Mutating a minibinder against a Campylobacter OB domain

The starting design is a helical minibinder of 90 residues that rests its first two helices against its target, a transport-associated OB type 1 domain-containing protein from Campylobacter. The target sequence used here may be just one domain of that protein. All structures and binding outcomes below come from computation, not experiment.

Target sequence: MKFNAKITEIRQNSGVCFIKFNSDFGEFAMLGLEIPNGISNDKEAVLNFKSSDVIISREKLQNCSLTNEIKAEISDIRKDEILACIRLKIKNFIFESIISANSANRLKLAIGDEIFAYIKATSLFIESIK

Starting design: SLQMFIVNQVAQHADYLKDVVYNEGDPAKIREAQARLRRVINKLRALPGISQRADALGKEAYDLVKADPVDVDAASRVIKRARRVVAAGQ

The two are predicted to dock like this:
Amino acid sequence: MKFNAKITEIRQNSGVCFIKFNSDFGEFAMLGLEIPNGISNDKEAVLNFKSSDVIISREKLQNCSLTNEIKAEISDIRKDEILACIRLKIKNFIFESIISANSANRLKLAIGDEIFAYIKATSLFIESIK
Amino acid sequence: SLQMFIVNQVAQHADYLKDVVYNEGDPAKIREAQARLRRVINKLRALPGISQRADALGKEAYDLVKADPVDVDAASRVIKRARRVVAAGQ
């Protein structure tokens, strides 16, 4: 999944980069190596993450290391005996979470539910600078 | 650990390189992805106290950044090996 965000802060130490962003649906942070050339504050970046790295909670999590939070609505659920693919929407952004069917059942996820999606800072990837 | 963080970065950059090859095929973008991955591998292999498994991963991953054309099956093997190194803790 890809989305655009504006860079608001860049920190580097010992080759590790911590970068903060603003988007239409929230603030984001990433922690990584070897970001694209030409990075600076106020530039727009293309960010990517994997559906397998999206954690779903019915409630807002507190006191956890999960940095990136997206409040989203469930627009579709496709489930078999083992896997559940949860389609999520916030404004014009559509993304997915892949979780176990057991977790989807335990959380009683249904189309139309509002939930919190979480992505670790280390799970975001900066592809390019516009 | 720092070693495991950098091993995960090798996996992320290898996956991005694979994605660029599958979706765009633009030679300049492929070379840029290879250059980014090369720098991650260099950081991994320069770590004091690097494990034998992580160093071997770095050696294998160099083939991706040298290749023309890029071997996407090799990229998948590097990603899988990196995940095993992280899972083993070394």

On the binder's first helix, F5 lies against a largely hydrophobic target patch formed by V16, L31, G32, L33 and T122. Farther along, Q12, H13 and Y16 gather around target F125, and D15 forms a salt bridge with target K50. The second helix covers the target's L33 and E34 loop with R36, R39, V40 and K43. Each variant is compared with its parent, the best design so far, and all mutations are in the binder.

The first variant combines Y16→W and V40→F, and is predicted to strengthen binding. Tryptophan keeps the tyrosine's packing against target F125 and E127 and adds a hydrogen bond to E127. Phenylalanine, like the valine before it, lies against target L33 and E34. Elsewhere, binder E24 gains a salt bridge to target K2, while binder Q9 and H13 lose their hydrogen bonds to the target's L33 backbone. The larger rings may cover the surface more fully, though this variant cannot separate their contributions. It becomes the parent.

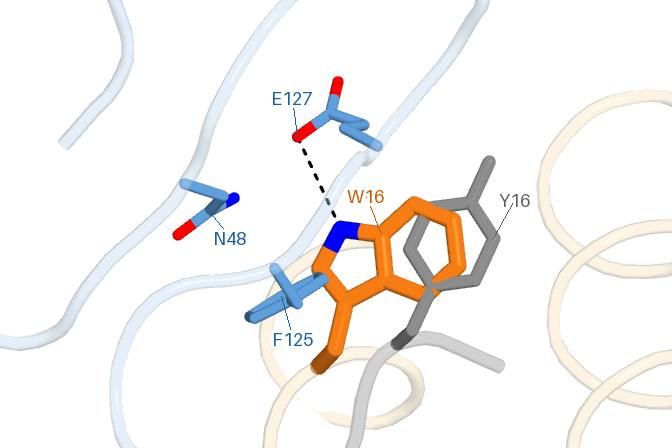
Y16→W beside target N48, F125 and E127, with the old side chain in gray, the new one in orange and target residues in blue. In every panel, a dashed line is a polar contact in that particular model; the text counts only contacts that most of the models share.

Pairing F5→I with K43→F is predicted to weaken binding greatly. In the parent, F5 occupies the hydrophobic patch, and K43 touches target L33 and hydrogen bonds to its backbone. The variant cannot be placed reliably on the target, so its contacts are unknown and neither mutation can be singled out.

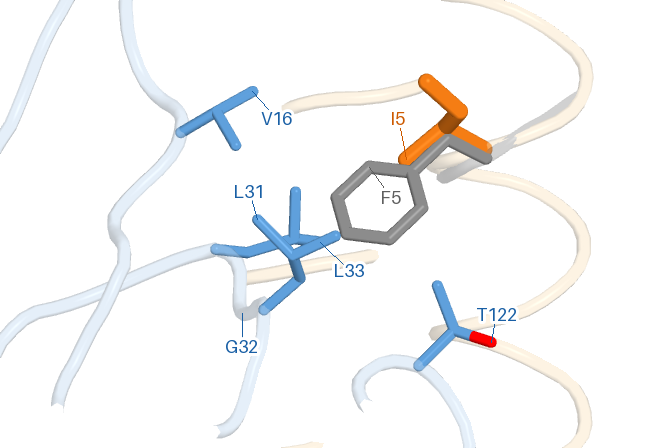
F5→I, overlaid on the parent's pose, with target V16, L31, G32, L33 and T122.

F40→V together with R81→K is predicted to be strongly deleterious. The restored valine still reaches target L33 and E34, but binder W16 loses its hydrogen bond to target E127, and binder E24 its salt bridge to target K2. Position 81, on the fourth helix, has no lasting target contact with either side chain, so losing the ring is the likelier cause.

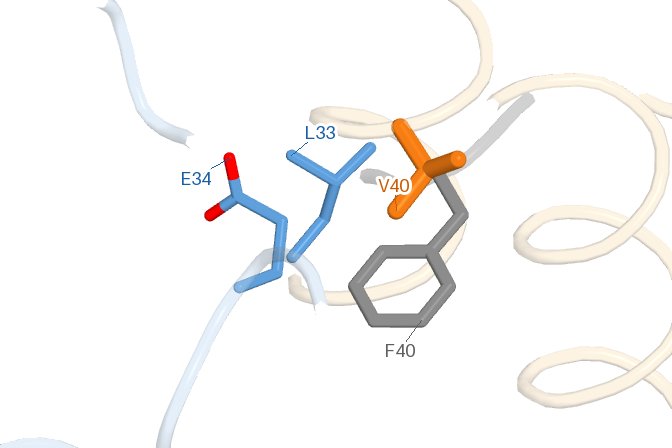
F40→V beside target L33 and E34.

On its own, F40→L is predicted to weaken binding. Leucine meets the same target residues, L33 and E34, but neighboring contacts shift: binder H13 leaves target F125, binder K43 leaves target L33, and binder R36 trades its salt bridge with target E34 for packing and a backbone hydrogen bond. Hydrophobicity alone seems insufficient here, and the broad ring may help set how both helices sit.

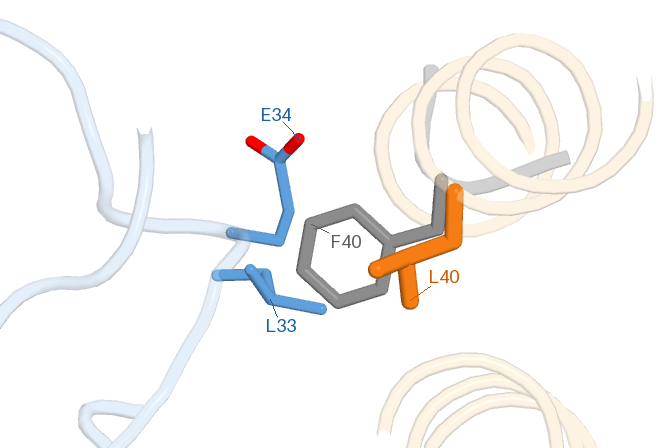
F40→L beside target L33 and E34.

A variant with D15→E and K29→A is predicted to weaken binding sharply. The parent has salt bridges from D15 to target K50 and from K29, on the second helix, to target E127. Lengthening the acid and removing the lysine's charge could disturb both, but there is no dependable pose to check this against.

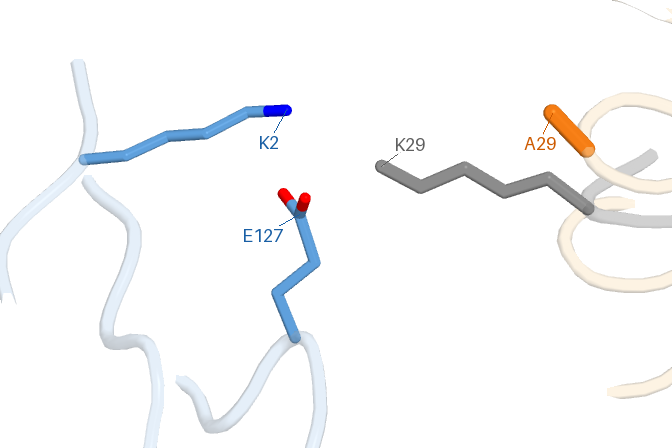
K29→A with target K2 and E127.

A82→L, on the fourth helix, is predicted to be beneficial. Neither alanine nor leucine makes steady contact with the target, although binder Q9 gains a hydrogen bond to the backbone of target T122. Leucine might adjust the binder's own packing, but the contacts offer no direct explanation. L82 joins W16 and F40 in the new parent.

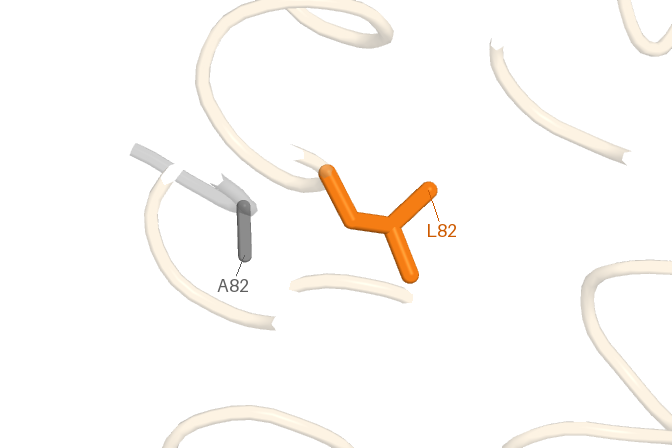
A82→L, with the earlier binder overlaid on the new pose and no target residue near enough to draw.

Combining F5→L and F40→H is predicted to be deleterious. Leucine only grazes the patch that F5 covered. Histidine stays against target L33 and E34 with a smaller, more polar ring, and binder H13 loses contact with target F125. Either mutation could reduce the nonpolar surface buried at the interface.

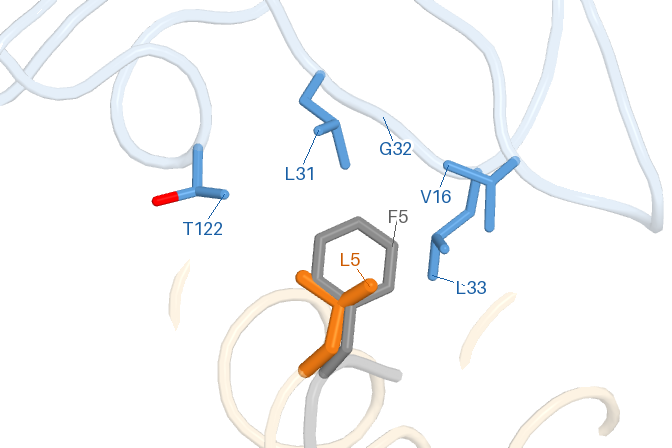
F5→L among target V16, L31, G32, L33 and T122.

With Q9→R and D15→Q, binding is predicted to weaken. Like glutamine, arginine touches target L33 and hydrogen bonds to the T122 backbone, and it also reaches the backbone of target L31, A121 and L124. However, the uncharged Q15 gives up the salt bridge to target K50, and binder Q12 loses its bond to target T122. The added hydrogen bonds apparently do not repay the pair's costs.

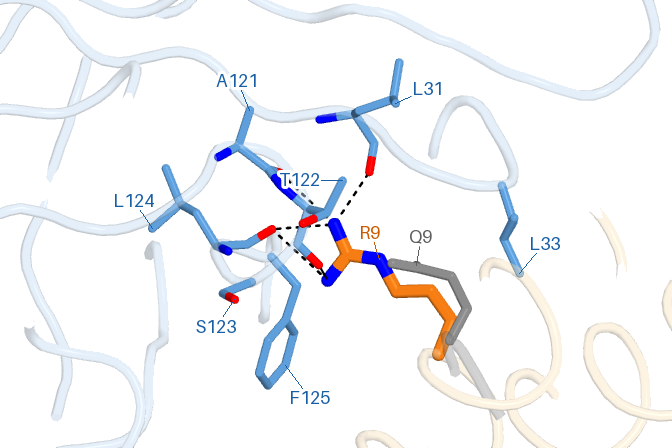
Q9→R with target L31, L33 and A121 through F125.

H13→L is predicted to weaken binding. Histidine rests against target F125, whereas leucine finds no consistent partner. A flat ring probably meets this aromatic neighbor better than a branched aliphatic side chain does.

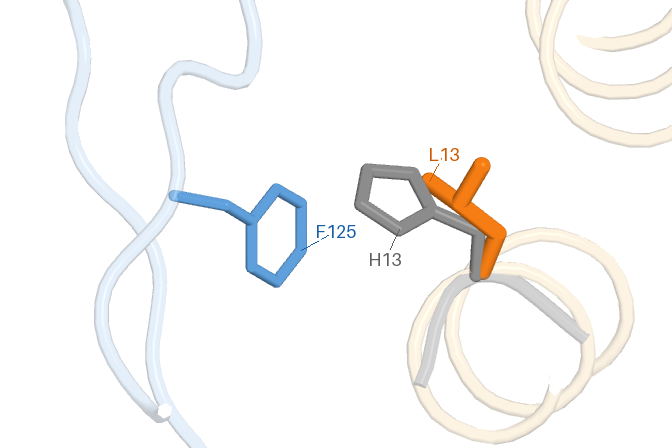
H13→L beside target F125.

The mutation E24→I is predicted to be deleterious. Glutamate pairs with target K2 despite lying near the like charge of target E127, while isoleucine engages neither. The links from binder W16 and K29 to target E127 also disappear, suggesting that this salt bridge steadies a wider polar network.

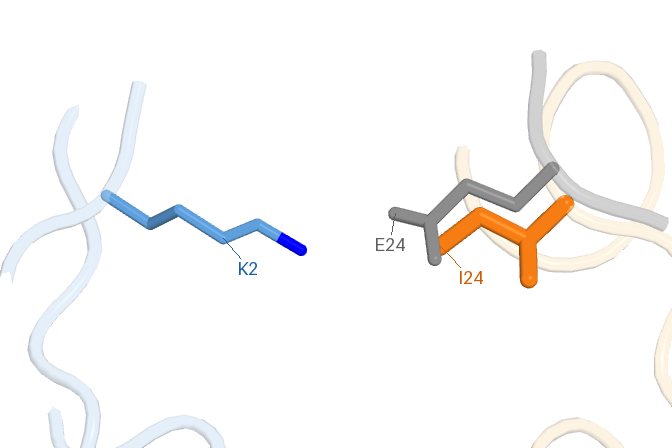
E24→I beside target K2.

F5→D is predicted to weaken binding by a large margin. Of the whole patch under the phenylalanine, aspartate only brushes target L33. A short, charged side chain is costly to remove from water and offers little nonpolar surface, which probably explains the size of the loss.

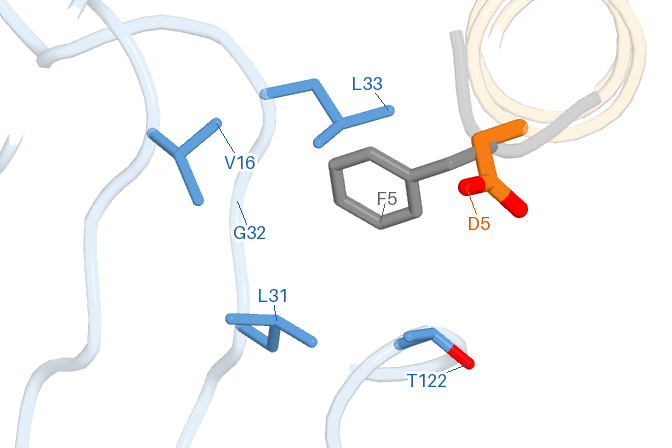
F5→D among target V16, L31, G32, L33 and T122.

For Q9→L, the predicted effect is deleterious. Leucine keeps contact with target L33 and adds G32, but its side chain cannot make glutamine's hydrogen bond to the target's T122 backbone. Binder F5 also loses touch with target G32, so the new packing may simply replace an existing contact while sacrificing a polar one.

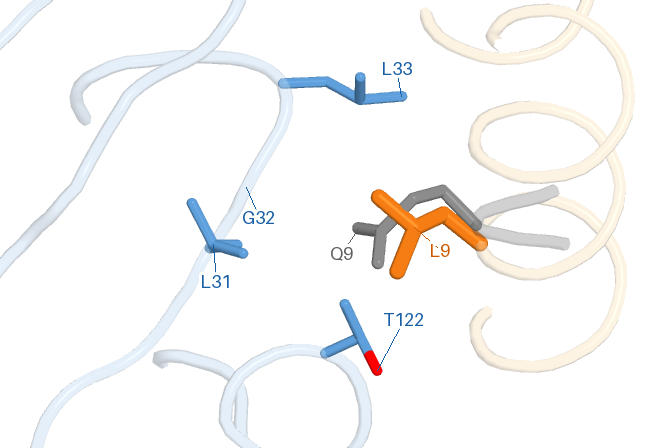
Q9→L with target L31, G32, L33 and T122.

Together, H13→I and W16→L are predicted to be highly deleterious. Both parent rings lie against target F125, and neither replacement does. L16 still touches target E127 but without the hydrogen bond, and binder R36 loses its bond to that residue's backbone. Uncovering F125 is a plausible cause, though each mutation's share is unknown.

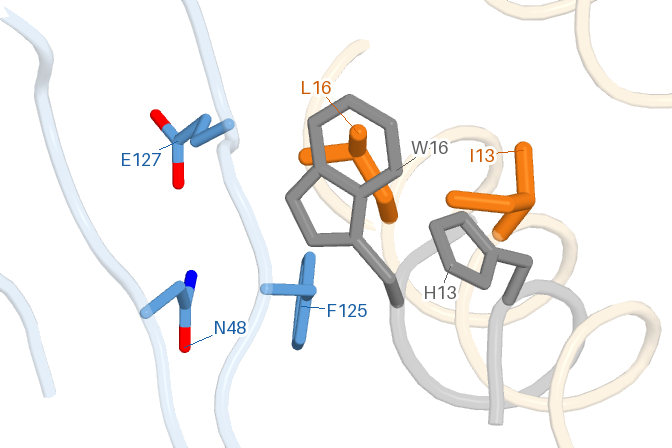
W16→L and H13→I with target N48, F125 and E127.

D15→W is predicted to be roughly neutral. The salt bridge to target K50 gives way to packing against target N48, K50 and F125. The broad indole surface appears to compensate for the lost charge pair, and the parent, with D15, is kept.

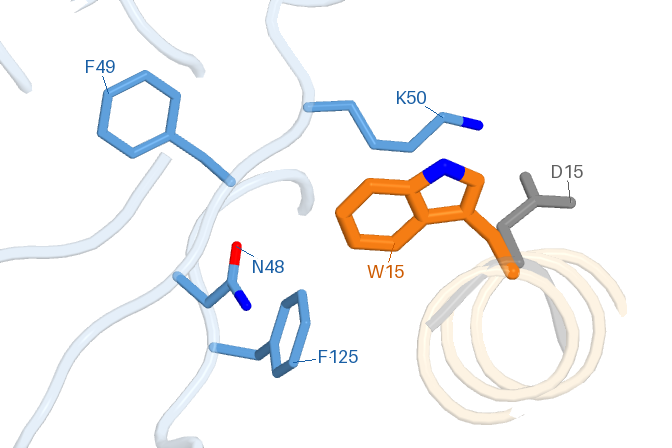
D15→W with target N48, F49, K50 and F125.

The swap I6→L is predicted to weaken binding. Both isomers touch target L33, but with leucine, binder K43 no longer does. Branching may matter where the helices meet around L33, although the contacts give only a thin explanation.

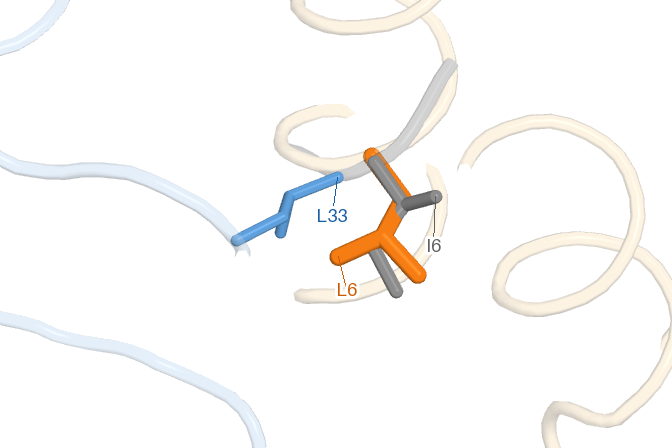
I6→L beside target L33.

A variant carrying F5→I and E24→Y is predicted to weaken binding severely. Neither new side chain holds a contact with the target, so the hydrophobic patch and the salt bridge to target K2 are both given up. Binder Q9 gains a hydrogen bond to the target's L31 backbone, which seems too little to compensate.

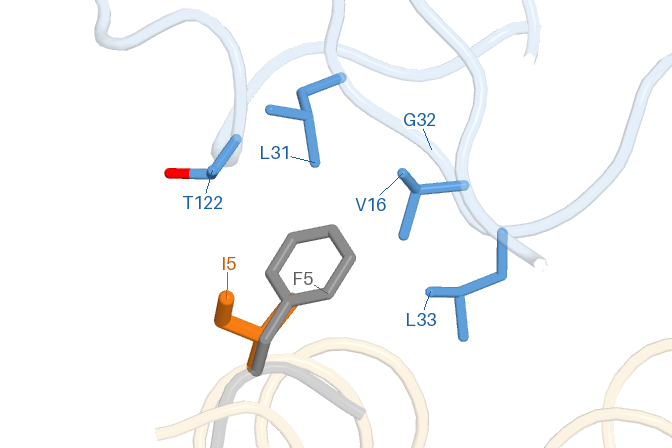
F5→I among target V16, L31, G32, L33 and T122.

The best design overall carries Y16→W, V40→F and A82→L. It is predicted to bind much more strongly than the starting design, and its interface is modelled with confidence.

Final design: SLQMFIVNQVAQHADWLKDVVYNEGDPAKIREAQARLRRFINKLRALPGISQRADALGKEAYDLVKADPVDVDAASRVIKRLRRVVAAGQ

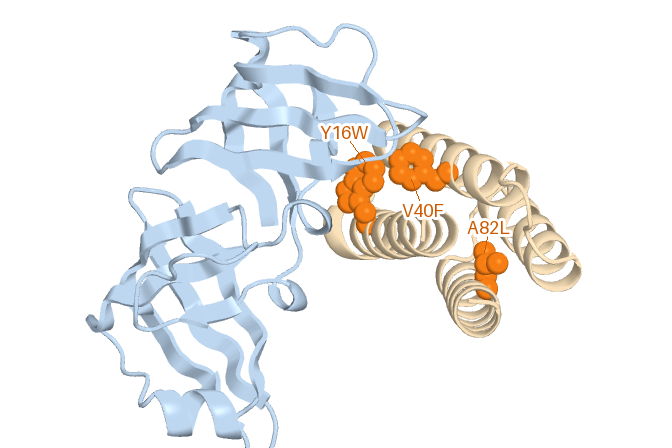
The final complex, with the target in pale blue, the binder in pale orange and the side chains that differ from the start as orange spheres.

Against this target, the predictions favor aromatic side chains at three sites: binder F5 on the patch around target V16 and L31, binder F40 over target L33 and E34, and binder H13 and W16 against target F125. Beside them, the binder does better with isoleucine than leucine at position 6, and with a hydrogen-bonding glutamine than leucine at 9. Away from the interface, leucine is preferred to alanine at 82, for unclear reasons.

Around the rings, the favored design matches the target's charges, with binder E24 facing target K2, binder K29 facing target E127, and binder R36 and R39 facing target E34. Binder position 15 can meet target K50 with either an aspartate's charge or a tryptophan's surface. The predictions argue against replacing the rings with smaller or aliphatic side chains, putting aspartate on the hydrophobic patch, and giving up a salt bridge with no contact to take its place.